# Design review: a nanobody against bacterial methylmalonyl-CoA epimerase

Target sequence: MVKKVDHIAIAVKDIEQATTFYKQLGLDVSAVEEVPDQKVRVAFIPIGETHIELVEPMSKDSPISAFLEKRGEGLHHICLETDQIDHTVEHLQEQGVRMIDKSPRTGSRQTRIAFVHPKANAGVLTELVEHPDDKQSH

Starting nanobody: EVQLVESGGGLVQTGGSLRLSCTASGSILDFIHMGWYRQVPGTQYELVAGIINPVGTSYEDSVKGRFTISRDNAKNTLYLQMNSLKPEDTGMYYCAGIEITDDDDSWGQGTQVTVSS

Predicted starting complex, target first:
């Protein structure tokens, strides 16, 4: 079952400029992190059990630069957390939902993920994630 | 508008290698997703390997460790390096992608891969 919004990713031209609004709301913004494989910089804004992810291109050959040129700044994708990704993906396919990933794959930090085709959700690229159920119970 | 053209298919013996190429008429960075799909006669298309920007690459379990997806952004070309080929890998291979500005899939014409025993 889908449990919550895990994160919302927003493509921006300049993270520092884009964080101004969130800081004015009284939110904390993480340090900027580089993701060289994808030629992007990211910053995170925790809000309760979810976060906003701001994504800025590192260079003109970043996929995010192409996104900004074609769509402008704004929503890149949403990610929804499920506690049973295999069943969620199977159920969506049984309902005729177009999937990019027809079976879950490994995401970052030992997550399992699957992407839904944007046509299934009003043009919004949608990620499904299952986090490992390994709480920090020491 | 963006055209995808595959090449590099052919006949190869079990254990052999092939490298498929998919050249786009425009920038491959204009795709939020690109991937290689295959269809064995009488079956549905399956995603063999894919790239989702900015998330990364994925592989179908049966090809993991044998196939490698890659791209050359300057040449607007997506590749599939296929090693240790098996007869089960026989099929029509398609390059496909989802453009940032268009929700419909773009598909190439396909290239045949045939792996003999």
């Amino acid at each position: 079952m889908v449990k919550k919004v895990d994160h919302i990713a927003i493509a921006v031209k300049d993270i520092e400029q884009a964080t101004t609004f969130y800081k004015q709301l009284g939110l904390d913004v993480s340090a900027v992190e580089e993701v060289p494989d994808q030629k992007v910089r990211v910053a995170f804004i925790p809000i309760g059990e979810t976060h906003i992810e701001l994504v800025e291109p590192m260079s003109k050959d970043s996929p995010i630069s192409a996104f900004l040129e074609k769509r402008g700044e704004g929503l890149h994708h949403i990610c929804l957390e499920t506690d049973q990704i295999d069943h969620t993906v199977e159920h969506l396919q049984e309902q005729g939902v177009r999937m990019i990933d027809k079976s879950p794959r490994t995401g970052s930090r030992q997550t399992r993920i699957a992407f839904v085709h944007p046509k299934a959700n009003a043009g919004v690229l949608t990620e499904l994630v299952e986090h490992p159920d390994d709480k920090q119970s020491h | 508008e963006v055209q995808l053209v595959e090449s590099g298919g052919g006949l190869v013996q079990t254990g052999g290698s092939l490298r498929l190429s998919c050249t786009a008429s425009g920038s491959i960075l204009d795709f939020i997703h690109m991937g290689w799909y295959r269809q064995v006669p009488g079956t549905q298309y399956e995603l063999v390997a894919g790239i989702i920007n900015p998330v990364g690459t994925s592989y179908e379990d049966s090809v993991k460790g044998r196939f490698t997806i890659s791209r050359d952004n300057a040449k607007n070309t997506l590749y599939l390096q296929m090693n240790s080929l098996k007869p089960e890998d026989t099929g029509m291979y398609y390059c496909a992608g989802i453009e940032i500005t268009d929700d419909d899939d773009s598909w190439g014409q396909g290239t045949q891969v045939t792996v003999s025993s």

The site on the epimerase combined hydrophobic residues (Pro63, Phe67, Ile100, Phe115) with basic ones (Lys70, Arg71, Arg98, Arg105, Lys119). The binder's CDR1 lay against target Pro63 and Phe67, CDR2 reached Gln38 and Phe115, and CDR3 spanned Phe67, Arg98 and Lys119.

All structures and binding effects here were computed, not measured. Numbering is sequential along each chain, with no antibody scheme. Each step edited the template, meaning the best design so far.

## 1. Asp105Arg

Should Asp105Arg be adopted, the target is predicted to be held far more weakly. In CDR3, Asp105 had formed a salt bridge with target Arg98 and a hydrogen bond with His117. The variant had no reliable pose, plausibly because the edit turned attraction to Arg98 into repulsion. The template stood.

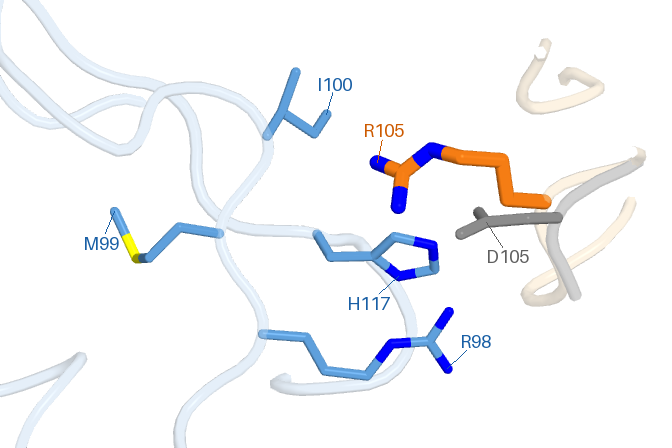
Asp105Arg laid onto the earlier pose near target Arg98 and His117, with the old side chain gray, the new one orange and target residues blue. Only one of the repeated predictions is pictured each time, with dashes for its possible hydrogen bonds; the text goes by what most predictions agree on, which may be fewer bonds.

## 2. Asn53Asp and Ile100Arg

For this variant, we'd expect weaker binding than the template's. CDR2 position 53 still touched target Pro63. The binder's Ile100, in CDR3, had packed against target Ala66, Phe67, Lys70 and Arg71; arginine kept only the Phe67 packing. It hydrogen-bonded to target His76 but brought positive charge near Arg71, probably a poor trade. Binder Asp104 also lost its salt bridge to target Lys119. Neither edit was kept.

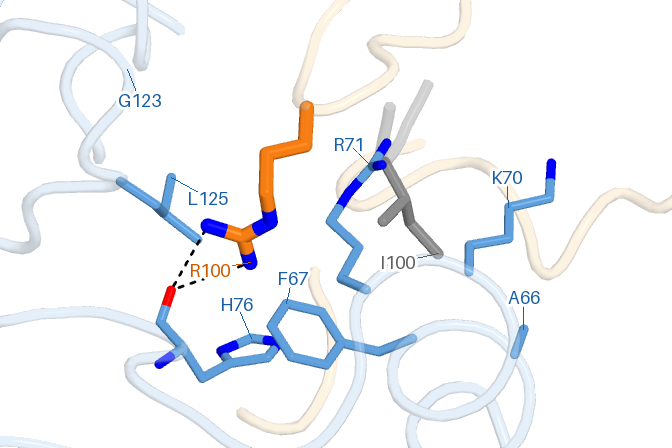
Ile100Arg near target Phe67, Arg71 and His76.

## 3. Gly56Leu

With Gly56Leu, binding was expected to fall sharply relative to the template. This CDR2 glycine had only grazed target Gln38, and the variant could not be placed confidently. The loop may need glycine's flexibility or lack room for leucine. Glycine stayed.

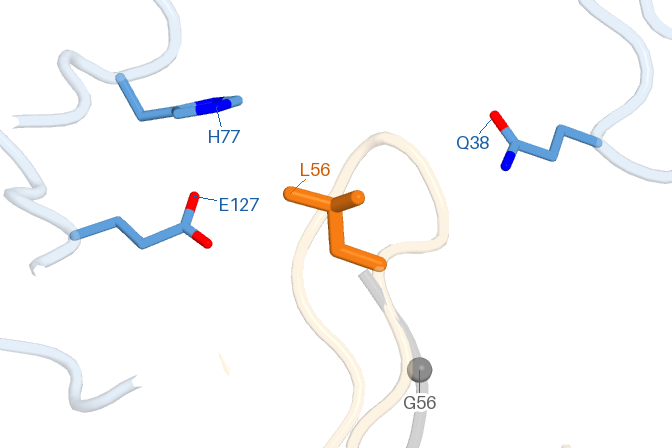
Gly56Leu near target Gln38, His77 and Glu127.

## 4. Asp30Arg and Ile32Leu

This CDR1 pair was predicted to strongly disfavor complex formation. Asp30 had lain at the edge of target Lys70, while Ile32 packed against Phe67, His76 and Leu125. No dependable pose emerged. Like charges near Lys70 or leucine's different branching could have been responsible, and both edits were dropped.

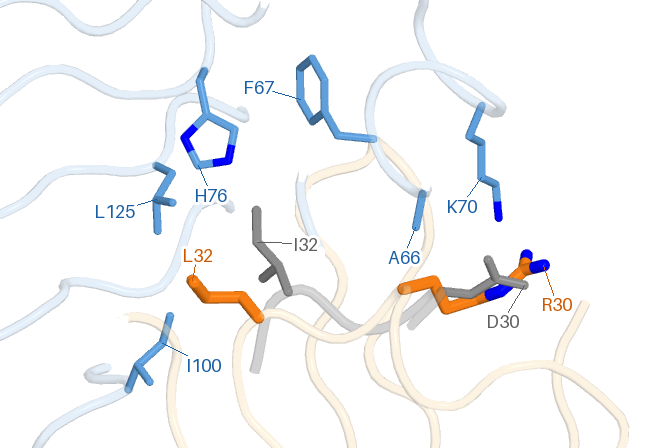
Ile32Leu and Asp30Arg near target Phe67, Lys70, His76 and Leu125.

## 5. Asn53Ala and Pro54Gly

These CDR2 edits may render the binder more potent, with tighter predicted binding than the template. Ala53 kept the contact with target Pro63 and added a backbone hydrogen bond to His76. Gly54 gave up proline's packing on target Gln38 and only brushed Val40, Pro63 and Ile64. Elsewhere, binder Asp61 gained a hydrogen bond to the backbone of target Thr106. A smaller, more flexible turn may have settled better, though neither edit was tested alone. Both entered the template.

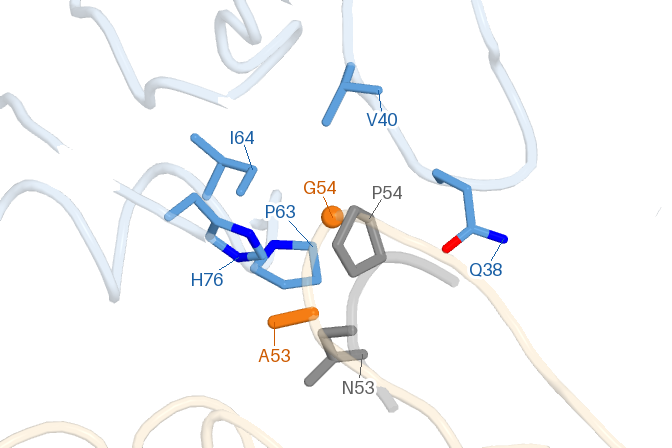
Pro54Gly and Asn53Ala near target Gln38, Pro63 and His76.

## 6. Leu29Asp and Ala53Pro

Should these edits be adopted, the modelled hold on the target would be much weaker. Leu29, in CDR1, had rested on target Asp61 and Pro63, so aspartate would set one acid beside another. Proline could also have distorted the backbone through which Ala53 bonded to target His76. Without a credible pose, both explanations remained conjecture. The template was unchanged.

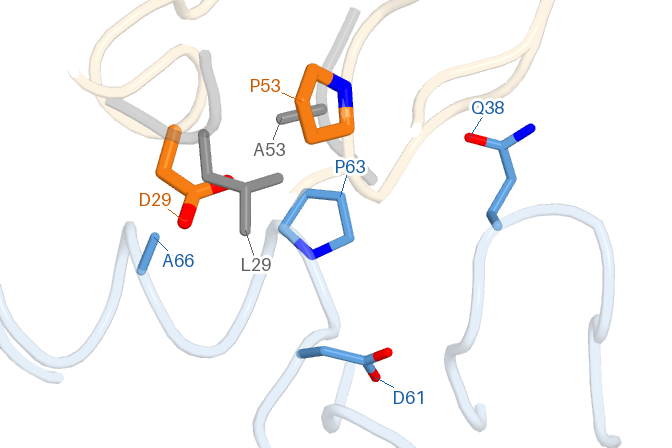
Ala53Pro and Leu29Asp near target Asp61 and Pro63.

## 7. Asp103Asn

For Asp103Asn, we'd expect stronger binding than the template's. This CDR3 aspartate had packed against target Pro118 and Lys119 without forming a salt bridge. Asparagine kept both contacts and added a hydrogen bond to the backbone of target Gly123. Its amide can donate a hydrogen bond where a carboxylate cannot, which may explain the gain. It was carried forward.

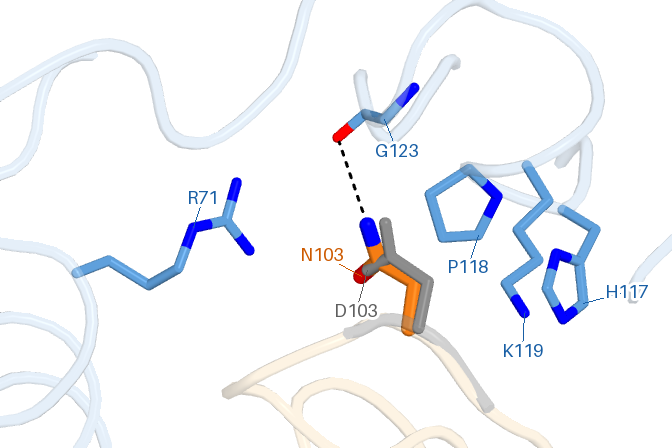
Asp103Asn near target Pro118, Lys119 and Gly123.

## 8. Ser58Tyr and Asp102Thr

With this pair, binding was expected to stay about level with the template. In CDR2, tyrosine extended serine's contact with target Arg105 to Ile113 and Phe115. In CDR3, position 102 barely reached target Lys119 before or after. Binder Asn73 gained a hydrogen bond to the backbone of target Asp61. The added contacts did not explain the flat result, and neither edit was retained.

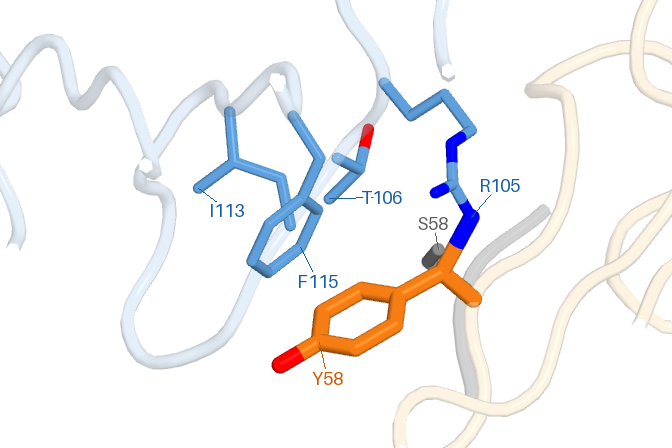
Ser58Tyr near target Arg105, Ile113 and Phe115.

## 9. His33Phe and Ser58Tyr

This pair likely favors complex formation, according to the prediction. Tyr58 again covered target Arg105, Ile113 and Phe115, and the binder's Asn73 hydrogen bond reappeared. In CDR1, Phe33 packed against target Ile100 as histidine had, but a nonpolar ring probably suits that aliphatic partner better. Comparison with step 8 pointed toward Phe33, although it was never isolated and Thr102 might have masked a benefit from tyrosine. Both edits joined the template.

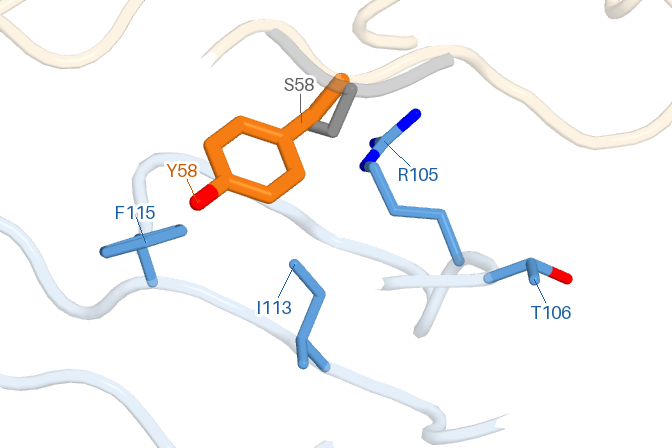
Ser58Tyr beside target Arg105, Thr106, Ile113 and Phe115.

## 10. Ala53His and Ile100Trp

These edits may render the binder far less potent at binding, by the computed comparison. His53 preserved alanine's contacts with target Pro63 and His76. Trp100 kept target Phe67 but lost Ala66, Lys70 and Arg71, including the backbone hydrogen bond. Binder Ile32 also came off Phe67, suggesting that the bulky indole crowded its neighbor. Both edits were discarded.

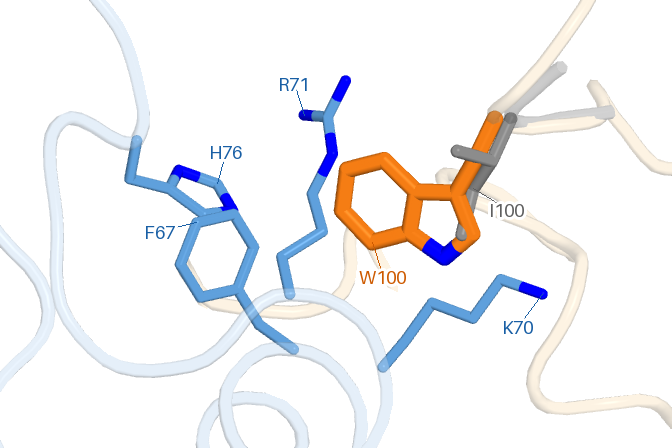
Ile100Trp near target Phe67, Lys70 and Arg71, with the old binder laid onto the new pose.

## 11. Ile52Asp and Asn103Phe

Should this pair be adopted, the target is expected to be held far more loosely. In CDR2, Asp52 exchanged isoleucine's packing on target Phe115 for a salt bridge with Arg105. Phe103 extended its contacts to target Arg71 and Gly123. However, the pose shifted: binder Leu29 left target Pro63, and binder Ile32 left Phe67 and Leu125. The new contacts apparently could not repay the lost hydrophobic packing, and the template stood.

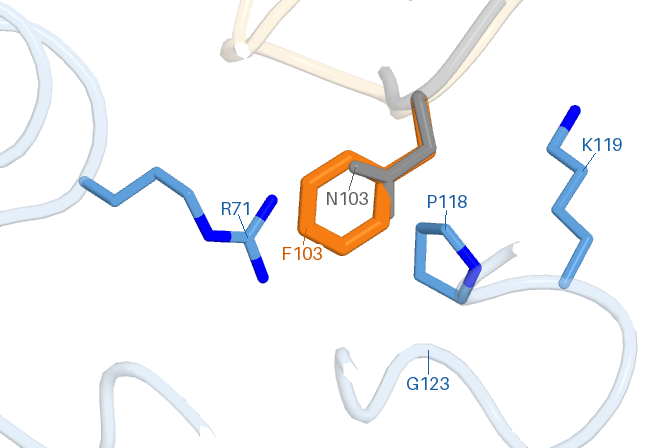
Asn103Phe near target Arg71, Pro118, Lys119 and Gly123.

## 12. Ile100Trp

For Ile100Trp alone, we'd expect much weaker binding than the template's. Tryptophan this time kept target Phe67 and the Arg71 backbone hydrogen bond, and reached His76. It still lost Ala66 and Lys70, and binder Ile32 again left Phe67. This edit thus sufficed for a large predicted loss, probably because the space suits a compact side chain. Isoleucine stayed.

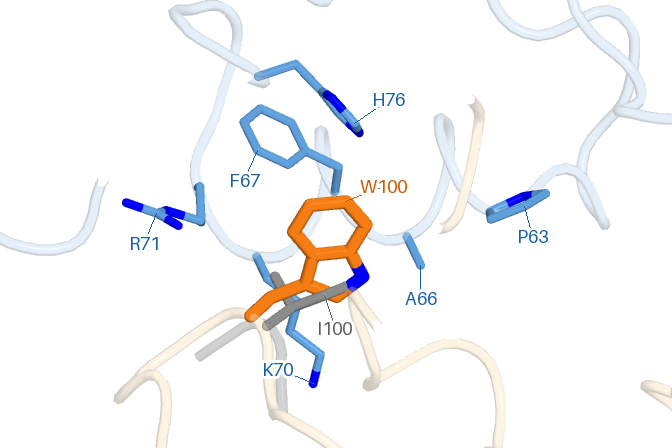
Ile100Trp near target Ala66, Phe67, Lys70, Arg71 and His76.

## 13. Ala53Pro and Ile98Phe

With these edits, binding was expected to drop steeply. Ala53 had bonded to target His76, while Ile98, in CDR3, had nestled against target Ile100, His117 and Pro118. As in step 6, a Pro53 variant gave no trustworthy pose. That cast suspicion on proline, though crowding by Phe98 was also possible. Neither was kept.

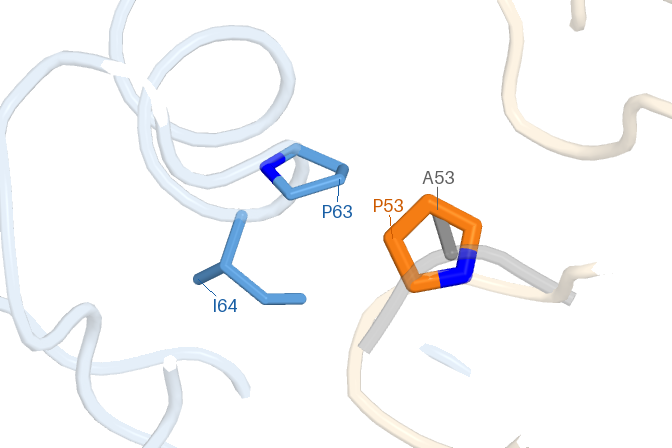
Ala53Pro near target Pro63 and Ile64.

## 14. Tyr58Ser and Asn103Gly

This pair was predicted to disfavor complex formation. Ser58 hydrogen-bonded to target Arg105 but gave up Ile113 and Phe115, and binder Leu47 lost its packing on Arg105. Gly103 only skimmed target Pro118 and Lys119, where asparagine had packed. Reduced coverage at either position could explain the decline. The template kept both larger residues.

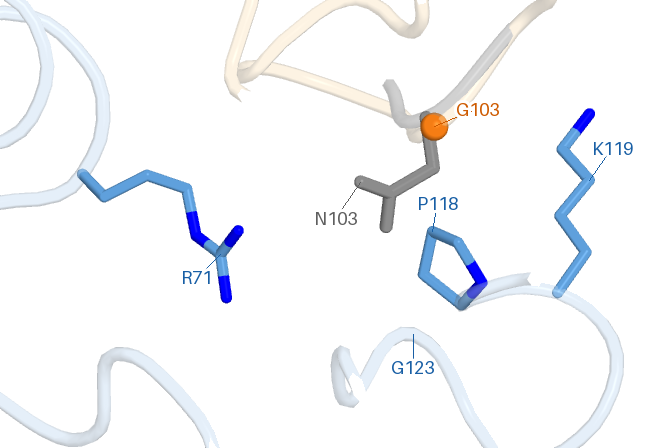
Asn103Gly near target Pro118, Lys119 and Gly123.

## 15. Tyr59Phe

Tyr59Phe may leave the binder about equally potent, with predicted binding close to the template's. This CDR2 tyrosine had scarcely contacted target Arg105; the variant made a backbone hydrogen bond to it. The hydroxyl seemed dispensable, but the edit was not adopted.

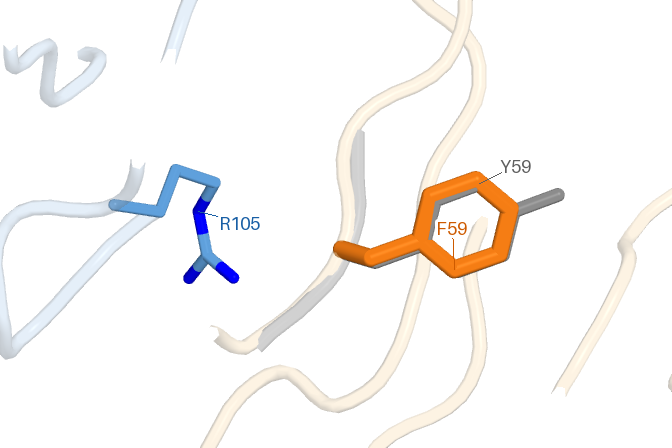
Tyr59Phe beside target Arg105.

## 16. Ile52Tyr and Gly54Lys

Should these CDR2 edits be adopted, the predicted grip on the target would be far weaker. Tyr52 kept target Phe115 and hydrogen-bonded to Asp101. Lys54 replaced glycine's glancing contacts with a salt bridge to target Glu53, a backbone hydrogen bond to Gln38 and packing on Val55 and His77. Yet binder Ile32 lost target Phe67, and binder Tyr37 and Ala53 lost their hydrogen bonds to target Ile100 and His76. The added bulk may have unseated the binder. Both edits were dropped.

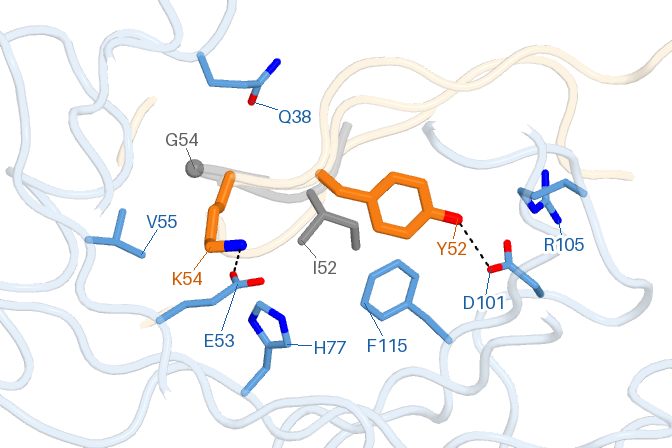
Gly54Lys and Ile52Tyr near target Gln38, Glu53, Asp101 and Phe115.

## The final design and what the target favors

The best design came from step 9 and carried His33Phe, Asn53Ala, Pro54Gly, Ser58Tyr and Asp103Asn. Its interface was modelled confidently, and its predicted binding was far stronger than the starting nanobody's.

Final nanobody: EVQLVESGGGLVQTGGSLRLSCTASGSILDFIFMGWYRQVPGTQYELVAGIIAGVGTYYEDSVKGRFTISRDNAKNTLYLQMNSLKPEDTGMYYCAGIEITDNDDSWGQGTQVTVSS

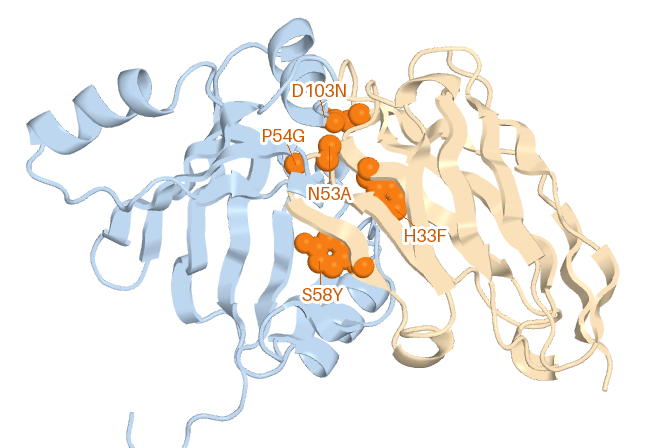
The final complex, with the target pale blue, the binder pale orange and side chains that differ from the start as orange spheres.

The predictions favored compact hydrophobic packing: binder Ile32 and Ile100 around target Phe67, Leu29 on target Pro63, Ile52 on target Phe115, and Phe33 and Ile98 on target Ile100. The best design paired small residues in CDR2 (Ala53, Gly54, Gly56) with an aromatic Tyr58 across target Arg105, Ile113 and Phe115.

They also favored acids facing the basic rim, with binder Asp30, Asp104 and Asp105 meeting target Lys70, Lys119 and Arg98, respectively. A neutral amide did best at binder position 103, although its bond to target Gly123 did not persist in the final model.

The clearest edits to avoid were arginine at binder position 105, leucine at 56 and tryptophan at 100. Proline at 53 and added charge or bulk at 52 and 54 were suspect, but were only tried in pairs. New salt bridges did not rescue designs in which binder Ile32 had lost target Phe67.